Mutating a minibinder against a halobacterial output domain-containing protein

The target is the halobacterial output domain-containing protein from an Actinomycetes bacterium, possibly just one domain of it.

Target sequence: MTEAREARLAHNESVFRTVNESINGIAIALGGDQPYEFICECSTSDCFERLVLTLAEYEHVRADGAYFLLAAGHEDIEVELVVETHDAYVIVEKDGVAGLAAHDADPRA

Starting binder: SDEEELKKRMKELLKLVPRLVKLIREKEGSESDIKKVISYVEEMKDAKDFEELSEIKEDLEELEEEIQ

Structure prediction before any mutation:
Amino acid sequence: MTEAREARLAHNESVFRTVNESINGIAIALGGDQPYEFICECSTSDCFERLVLTLAEYEHVRADGAYFLLAAGHEDIEVELVVETHDAYVIVEKDGVAGLAAHDADPRA
Amino acid sequence: SDEEELKKRMKELLKLVPRLVKLIREKEGSESDIKKVISYVEEMKDAKDFEELSEIKEDLEELEEEIQ
């Protein structure tokens, strides 16, 4: 049970960040300052929110490999530090060992 | 122009991606399903005309049907 939950959490974080990077790749090619729809990168299996960010706002999230884009209220303060708060979304940083693992898995690094 | 229309269609097609990911999460779909979505988005970057985009759209919609 605990191992399955931890595997699902790792799966969600890695996979959903990769989806958002794919969306961003198209957004870069399209250009402009219009917003795009990204997904919540939270680790729970029953979460889905569409988050509306401009290219510049999304690139700000990716400034650190341990930063993740979450729907507001979906953060887990036991393992994440809220770095920024916005109306619909928050930017969190994984701390400690989780932060190092997230940074090492960063597709940009 | 054709280039601007292609970009407009890409932008609209891109909205299907979060919808598909939501469905995959709700249905407890596999990482393989997510990787297909990523692969189709990468194909979208290379699309040169409306027919190529239309084919990608059909592939995404077919995947959506398979997951439901």

Every structure and verdict here reflects how a computer model sees the interface, and none comes from an experiment.

1. K11R, K22R and E26F together give a predicted gain. All lie in the binder's first helix. R11 shifts from target Q34 to L30, while R22 keeps target F48 and adds a salt bridge to E37, despite coming near the positive R50. Binder E26 had no lasting contact, whereas F26 rests against target F48. The new ion pair and aromatic contact are both plausible contributors, though neither is isolated. This mutant becomes the baseline.

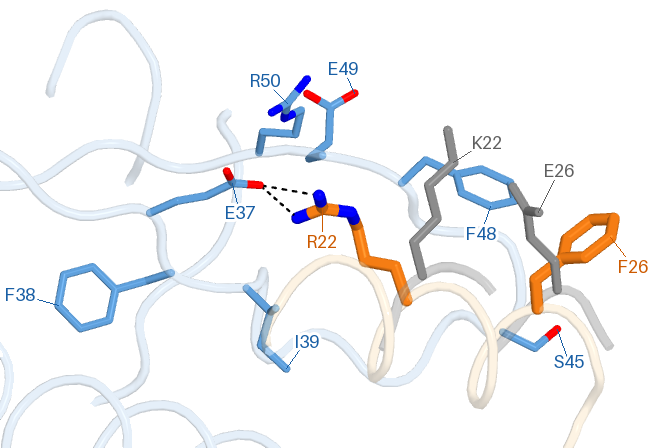
K22R and E26F near target E37, F48 and R50, with old side chains in gray, new ones in orange and target residues in blue. Each close-up shows one of several predicted models, with close polar atoms joined by dashes; the text counts only contacts that most of the models share.

2. P18Y, R22E and K45Y are predicted to bind much worse. Y18 hydrogen-bonds to the backbone of target E37, and Y45, in the second helix, to that of target S22. E22 pairs with target R50 but gives up E37 and F48, and binder R25 loses its bond to the target T44 backbone. The new polar contacts apparently do not make up for what is disturbed. The baseline stays.

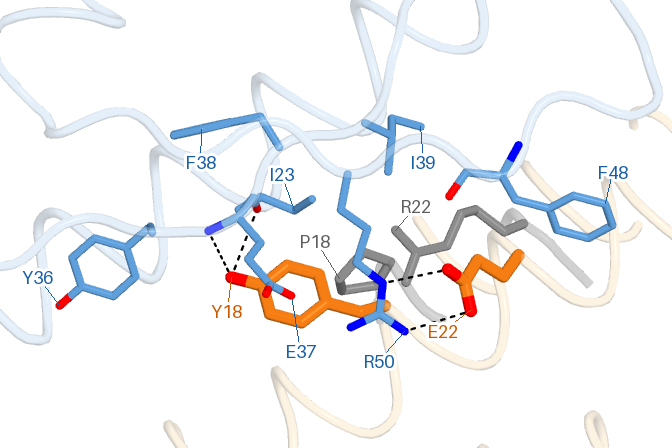
R22E and P18Y beside target I23, E37, F48 and R50.

3. L14F, E28L and M44Y come out as a large predicted loss. F14 meets the same target I23, I26 and Y36 as the leucine, Y44 stays on target I26, and L28, in the binder's loop, leans more firmly on target S45. Binder V17 loses target I23. The rings may be too bulky here, but the contacts explain little. None is kept.

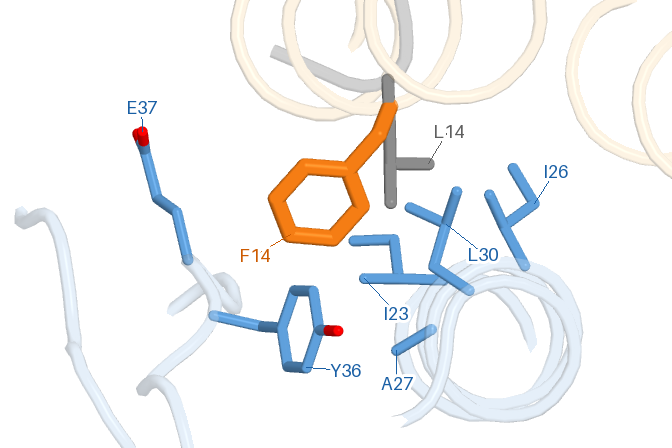
L14F among target I23, I26 and Y36.

4. K7E, L14M and I38E leave the prediction about level. E7 still touches target L30, and M14 retains I23 and I26 while losing Y36. E38, in the second helix, keeps target T18 and V19 and adds a hydrogen bond to the V19 backbone. These sites seem to have some latitude, although opposing effects could be cancelling. The baseline is unchanged.

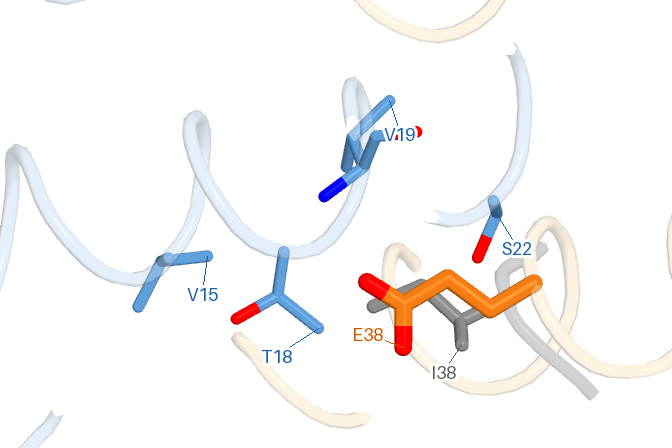
I38E next to target T18 and V19.

5. V41L makes no appreciable predicted difference. Leucine lies against target S22 and I26 just as valine does, with minor contact shifts elsewhere. This second-helix site seems to accept an extra carbon without profiting from it, and valine stays.

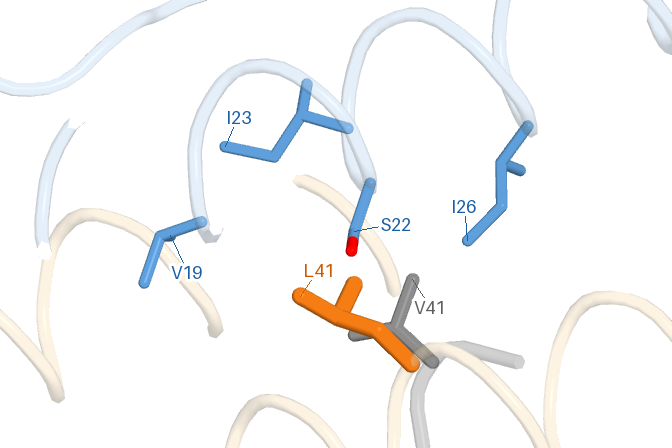
V41L facing target S22 and I26.

6. With R11M, I34V and I38M, the calculation is essentially unmoved. M11 touches target L30 and Q34, the shorter V34 now only grazes target V15, and M38 extends from target T18 and V19 to S22. Contact lost in one place may be made up in another. The mutations are dropped.

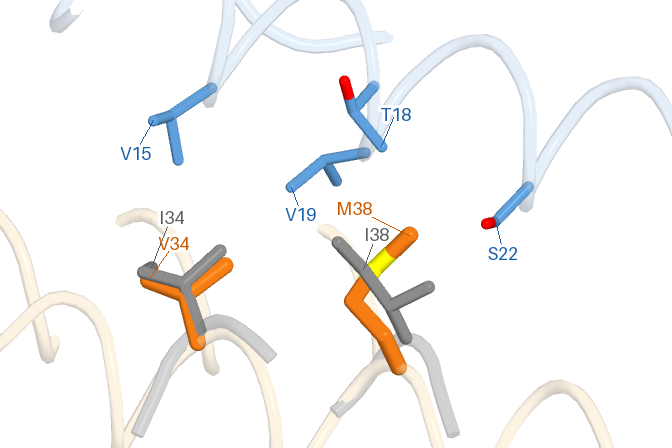
I38M and I34V along target V15, T18, V19 and S22.

7. L14D, V17T and E28D are expected to hurt. D14 keeps target I26 but no longer reaches I23 or Y36. T17 still meets target I23, and D28 remains at the fringe near target S45. A short, charged side chain on a hydrophobic patch is the likeliest culprit, since it is costly to strip of water, but it is not tested alone. The baseline holds.

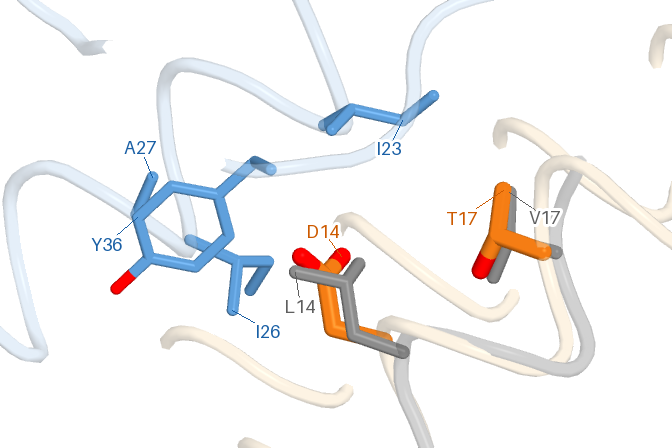
L14D and V17T near target I23, I26 and Y36.

8. L14W, R25M and M44I are strongly disfavored by the calculation. The model cannot place this binder reliably, so there are no new contacts to read. In the baseline, R25 hydrogen-bonds to the backbone of target C40, C42 and T44, which methionine's side chain cannot do. Tryptophan might also crowd the patch at target I23, I26 and Y36, and isoleucine changes the shape offered to I26. All are discarded.

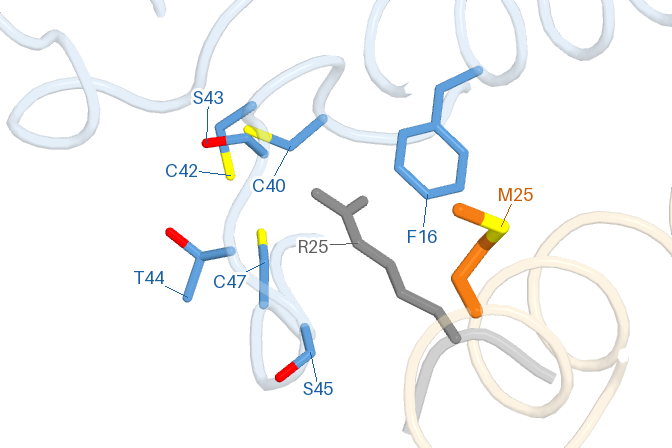
R25M near target C40, C42 and T44, with the mutant laid onto the baseline's pose.

9. K45R is neutral in the prediction. Lysine rests against target G25 and I26, and arginine keeps only I26. Neither forms a salt bridge, so a different positive group probably has little to offer at this second-helix site. Lysine remains.

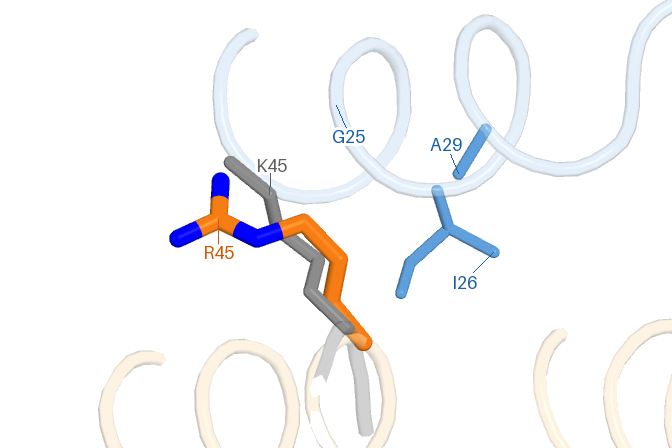
K45R beside target G25 and I26.

10. V21F, I34M and V41I amount to a predicted loss. F21 retains target V19 and I39 but loses F16, which M34 now touches in addition to V15. I41 keeps valine's partners. Binder E31 and I38 slip off target V15 and T18, respectively, suggesting that the added bulk unsettles the second helix. The baseline is retained.

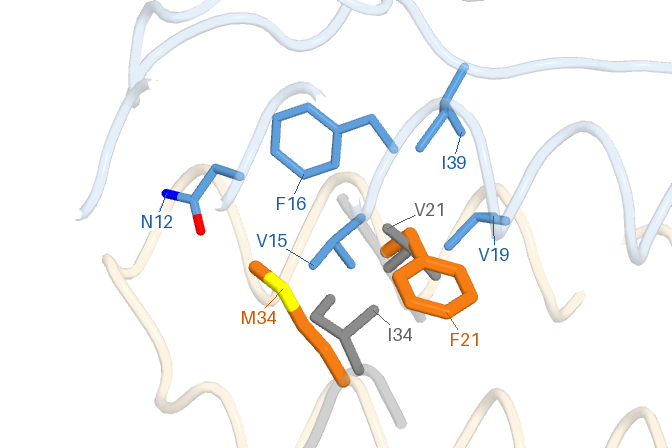
V21F and I34M around target V15, F16, V19 and I39.

11. V21E, R22K and R25E are expected to hurt badly. Of valine's hydrophobic partners, E21 keeps only target V19. E25 leaves the target's C40 to T44 loop and hydrogen-bonds to N12, while K22 moves in to bond with the backbone of target C40 and C47. Binder E31 also loses its bond to target H11. The loop presumably offers carbonyl oxygens, which suit a positive donor and not glutamate. Nothing carries forward.

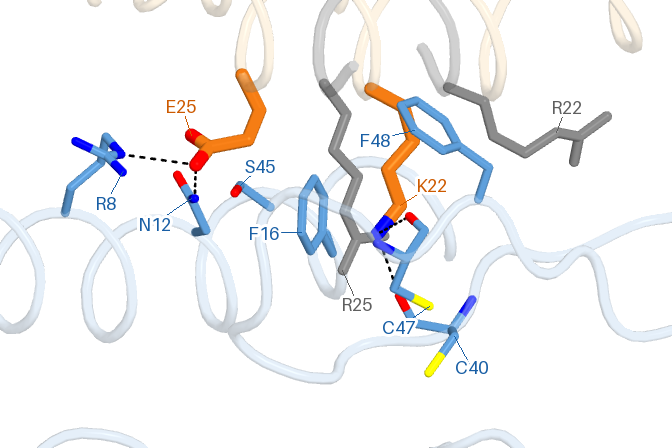
R22K and R25E near target N12, F16, C40 and C47.

12. E42A brings neither a predicted gain nor a loss. This second-helix glutamate only brushes target S22 in the baseline, and alanine has no persistent partner. So slight a contact seems dispensable, but removing it earns nothing, and E42 stays.

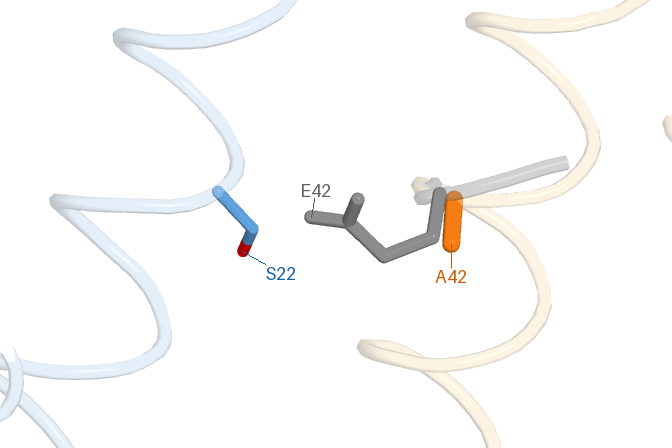
E42A opposite target S22.

13. P18V is favored by the calculation. Proline touches target I23 and E37, whereas valine touches E37 and R50. Binder R11 gains a hydrogen bond to target Y36, and binder R22 trades its E37 salt bridge for a bond to the target F48 backbone. Replacing proline restores a backbone NH within the first helix, which may let its side chains settle better. The size of the replacement could matter too, given the earlier Y18 mutant. This is the new baseline.

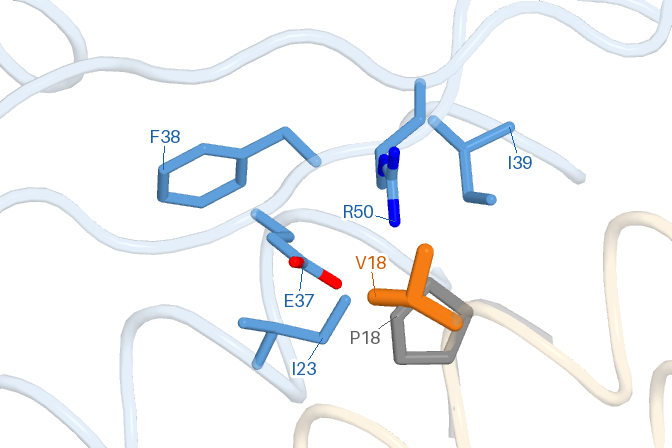
P18V near target I23, E37 and R50.

14. R25M, now on its own, is a large predicted loss. Methionine touches target N12 and F16, but the bonds to the backbone of C40, C42 and T44 are gone. Binder R22 swings over to the backbone of target C40 and C47, leaving its bond to F48, yet does not rescue the mutant. Arginine's charged, hydrogen-donating tip appears to be what this loop needs, so R25 is kept.

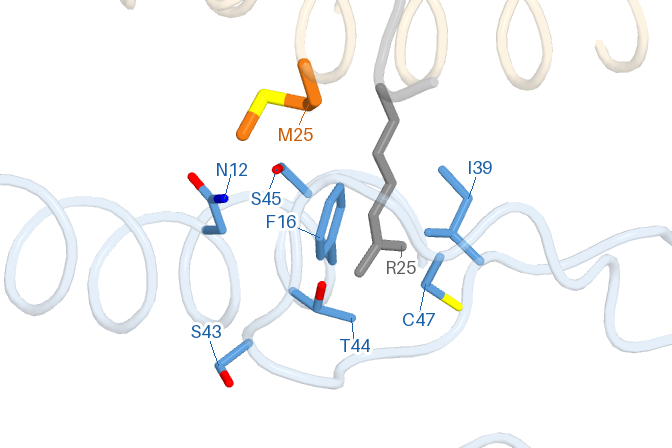
R25M near target N12, F16, T44 and C47.

15. For R11E, L23Q and R25F, the binder is predicted to bind far worse. E11 loses the hydrogen bond to target Y36, and Q23 is as marginal to target F48 as leucine was. F25 sits against target F16, S43 and S45 without bonding to the loop, and binder R22 again moves toward target C40 and C47. Losing R25 could by itself account for the result, so this says little about the other mutations. The baseline stands.

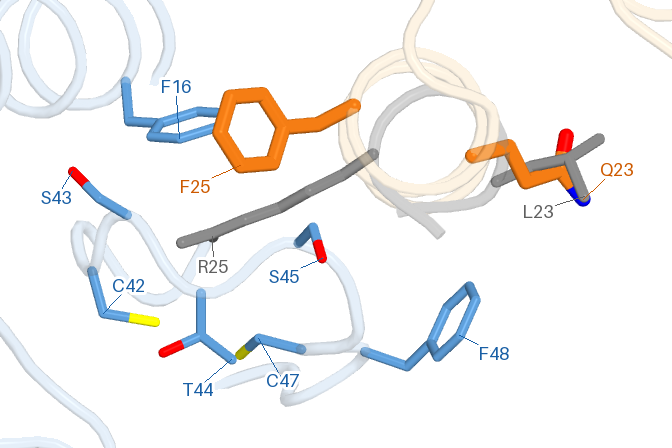
R25F and L23Q near target F16, S43, S45 and F48.

16. K15R leaves predicted binding much as it is. Arginine makes fuller contact with target E37 than the first-helix lysine does, but no salt bridge appears. Being close to an opposite charge seems insufficient here, and the mutation is not adopted.

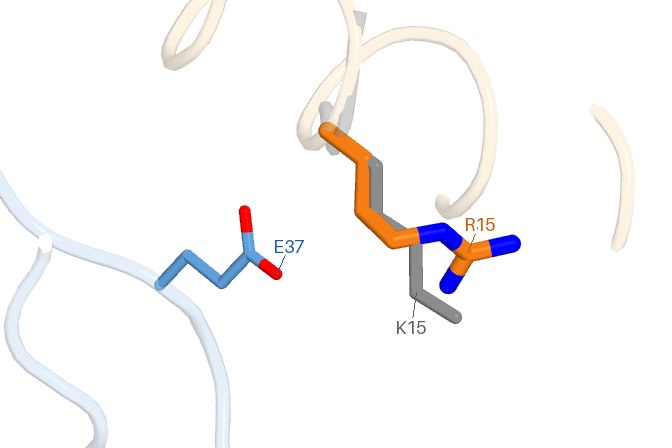
K15R beside target E37.

17. R11L, K15R and V18T are disfavored by the calculation. L11 keeps target L30 and Y36 but cannot hydrogen-bond to the tyrosine, and R15 only skims target E37. T18 bonds to E37 and swaps target R50 for I39, while binder R22 returns from the target F48 backbone to its E37 salt bridge. Since K15R alone is neutral, suspicion falls on positions 11 and 18, where the changes undo bonds that arrived with V18. The baseline stays put.

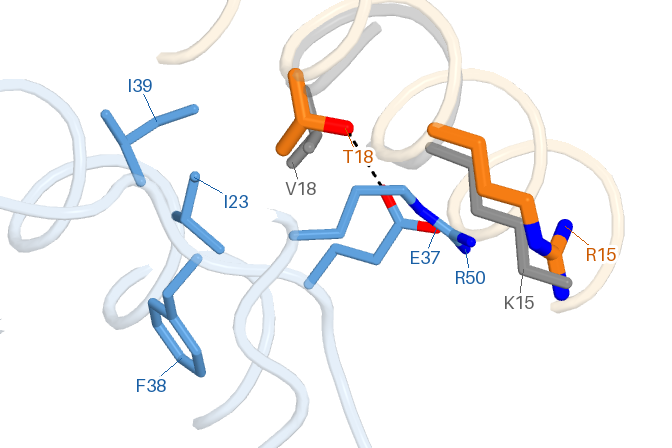
V18T and K15R near target E37, I39 and R50.

18. R25Y is expected to hurt severely. Tyrosine lies against target F16, S43 and S45 and hydrogen-bonds to the S43 backbone, but arginine's bonds to C40, C42 and T44 vanish. Binder R11 and R22 also lose their bonds to target Y36 and F48. A neutral hydroxyl seems a poor substitute for a charged group that donates in several directions. Arginine remains.

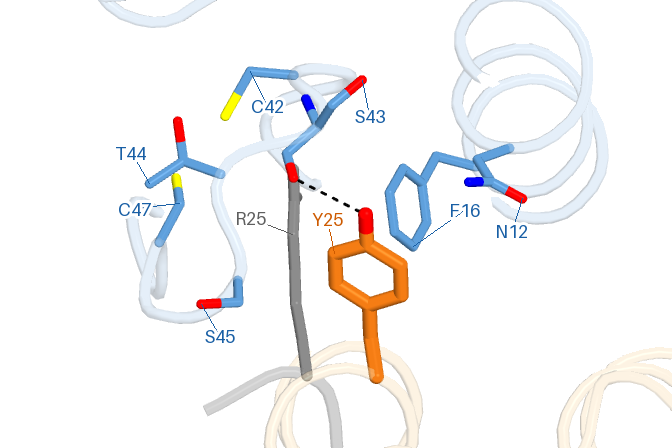
R25Y near target F16, S43 and S45.

19. M44L is a predicted draw. Leucine covers target I26 as methionine does, and binder R11 picks up a bond to the target G31 backbone without evident benefit. Either side chain appears adequate at this second-helix site, and methionine is retained.

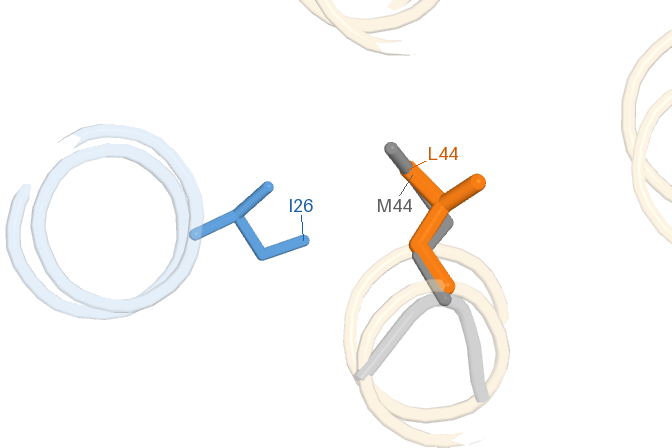
M44L against target I26.

The best design overall is mutant 13, carrying K11R, P18V, K22R and E26F. It is predicted to bind far better than the start, with a confidently modelled interface.

Final binder: SDEEELKKRMRELLKLVVRLVRLIRFKEGSESDIKKVISYVEEMKDAKDFEELSEIKEDLEELEEEIQ

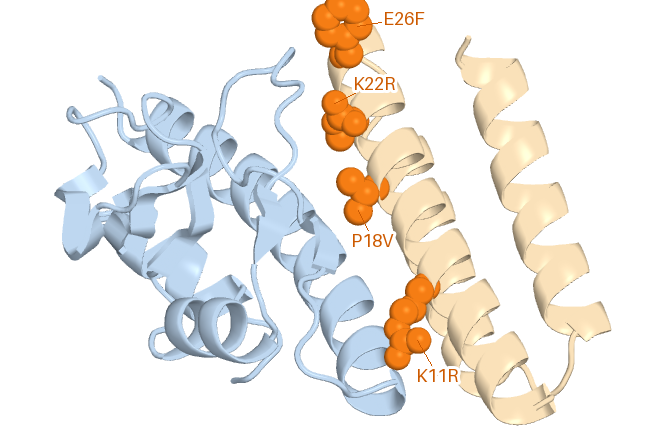
The final complex, with the target in pale blue, the binder in pale orange and side chains that differ from the start as orange spheres.

Above all, the predictions favor arginine at binder position 25, resting against target F16 and hydrogen-bonding to the backbone of C40, C42 and T44. Methionine and tyrosine each bring a large predicted loss alone, as do the combinations containing phenylalanine or glutamate.

Along the same helix, they favor valine over proline at 18, the only gain traced to a single mutation. They also favor R11, R22 and F26 as a set, with R11 bonding to target Y36 and the others engaging target F48.

For the target's hydrophobic face, the calculation prefers moderately sized aliphatic side chains: binder L14 against I23, I26 and Y36, and binder V21 against F16, V19 and I39. Methionine at 14 is tolerated, but rings or acids at either site appear only in disfavored combinations and are best avoided.

The second helix covers target V15, T18, V19, S22 and I26 through binder I34, I38, V41, M44 and K45, with binder E31 bonding to target H11. Conservative swaps here are mostly neutral in the predictions, while tyrosine at 44 or 45 occurs only in strongly disfavored mutants. An added salt bridge or hydrogen bond is no guarantee of a predicted gain, particularly if it comes at the expense of R25's hold on the target loop.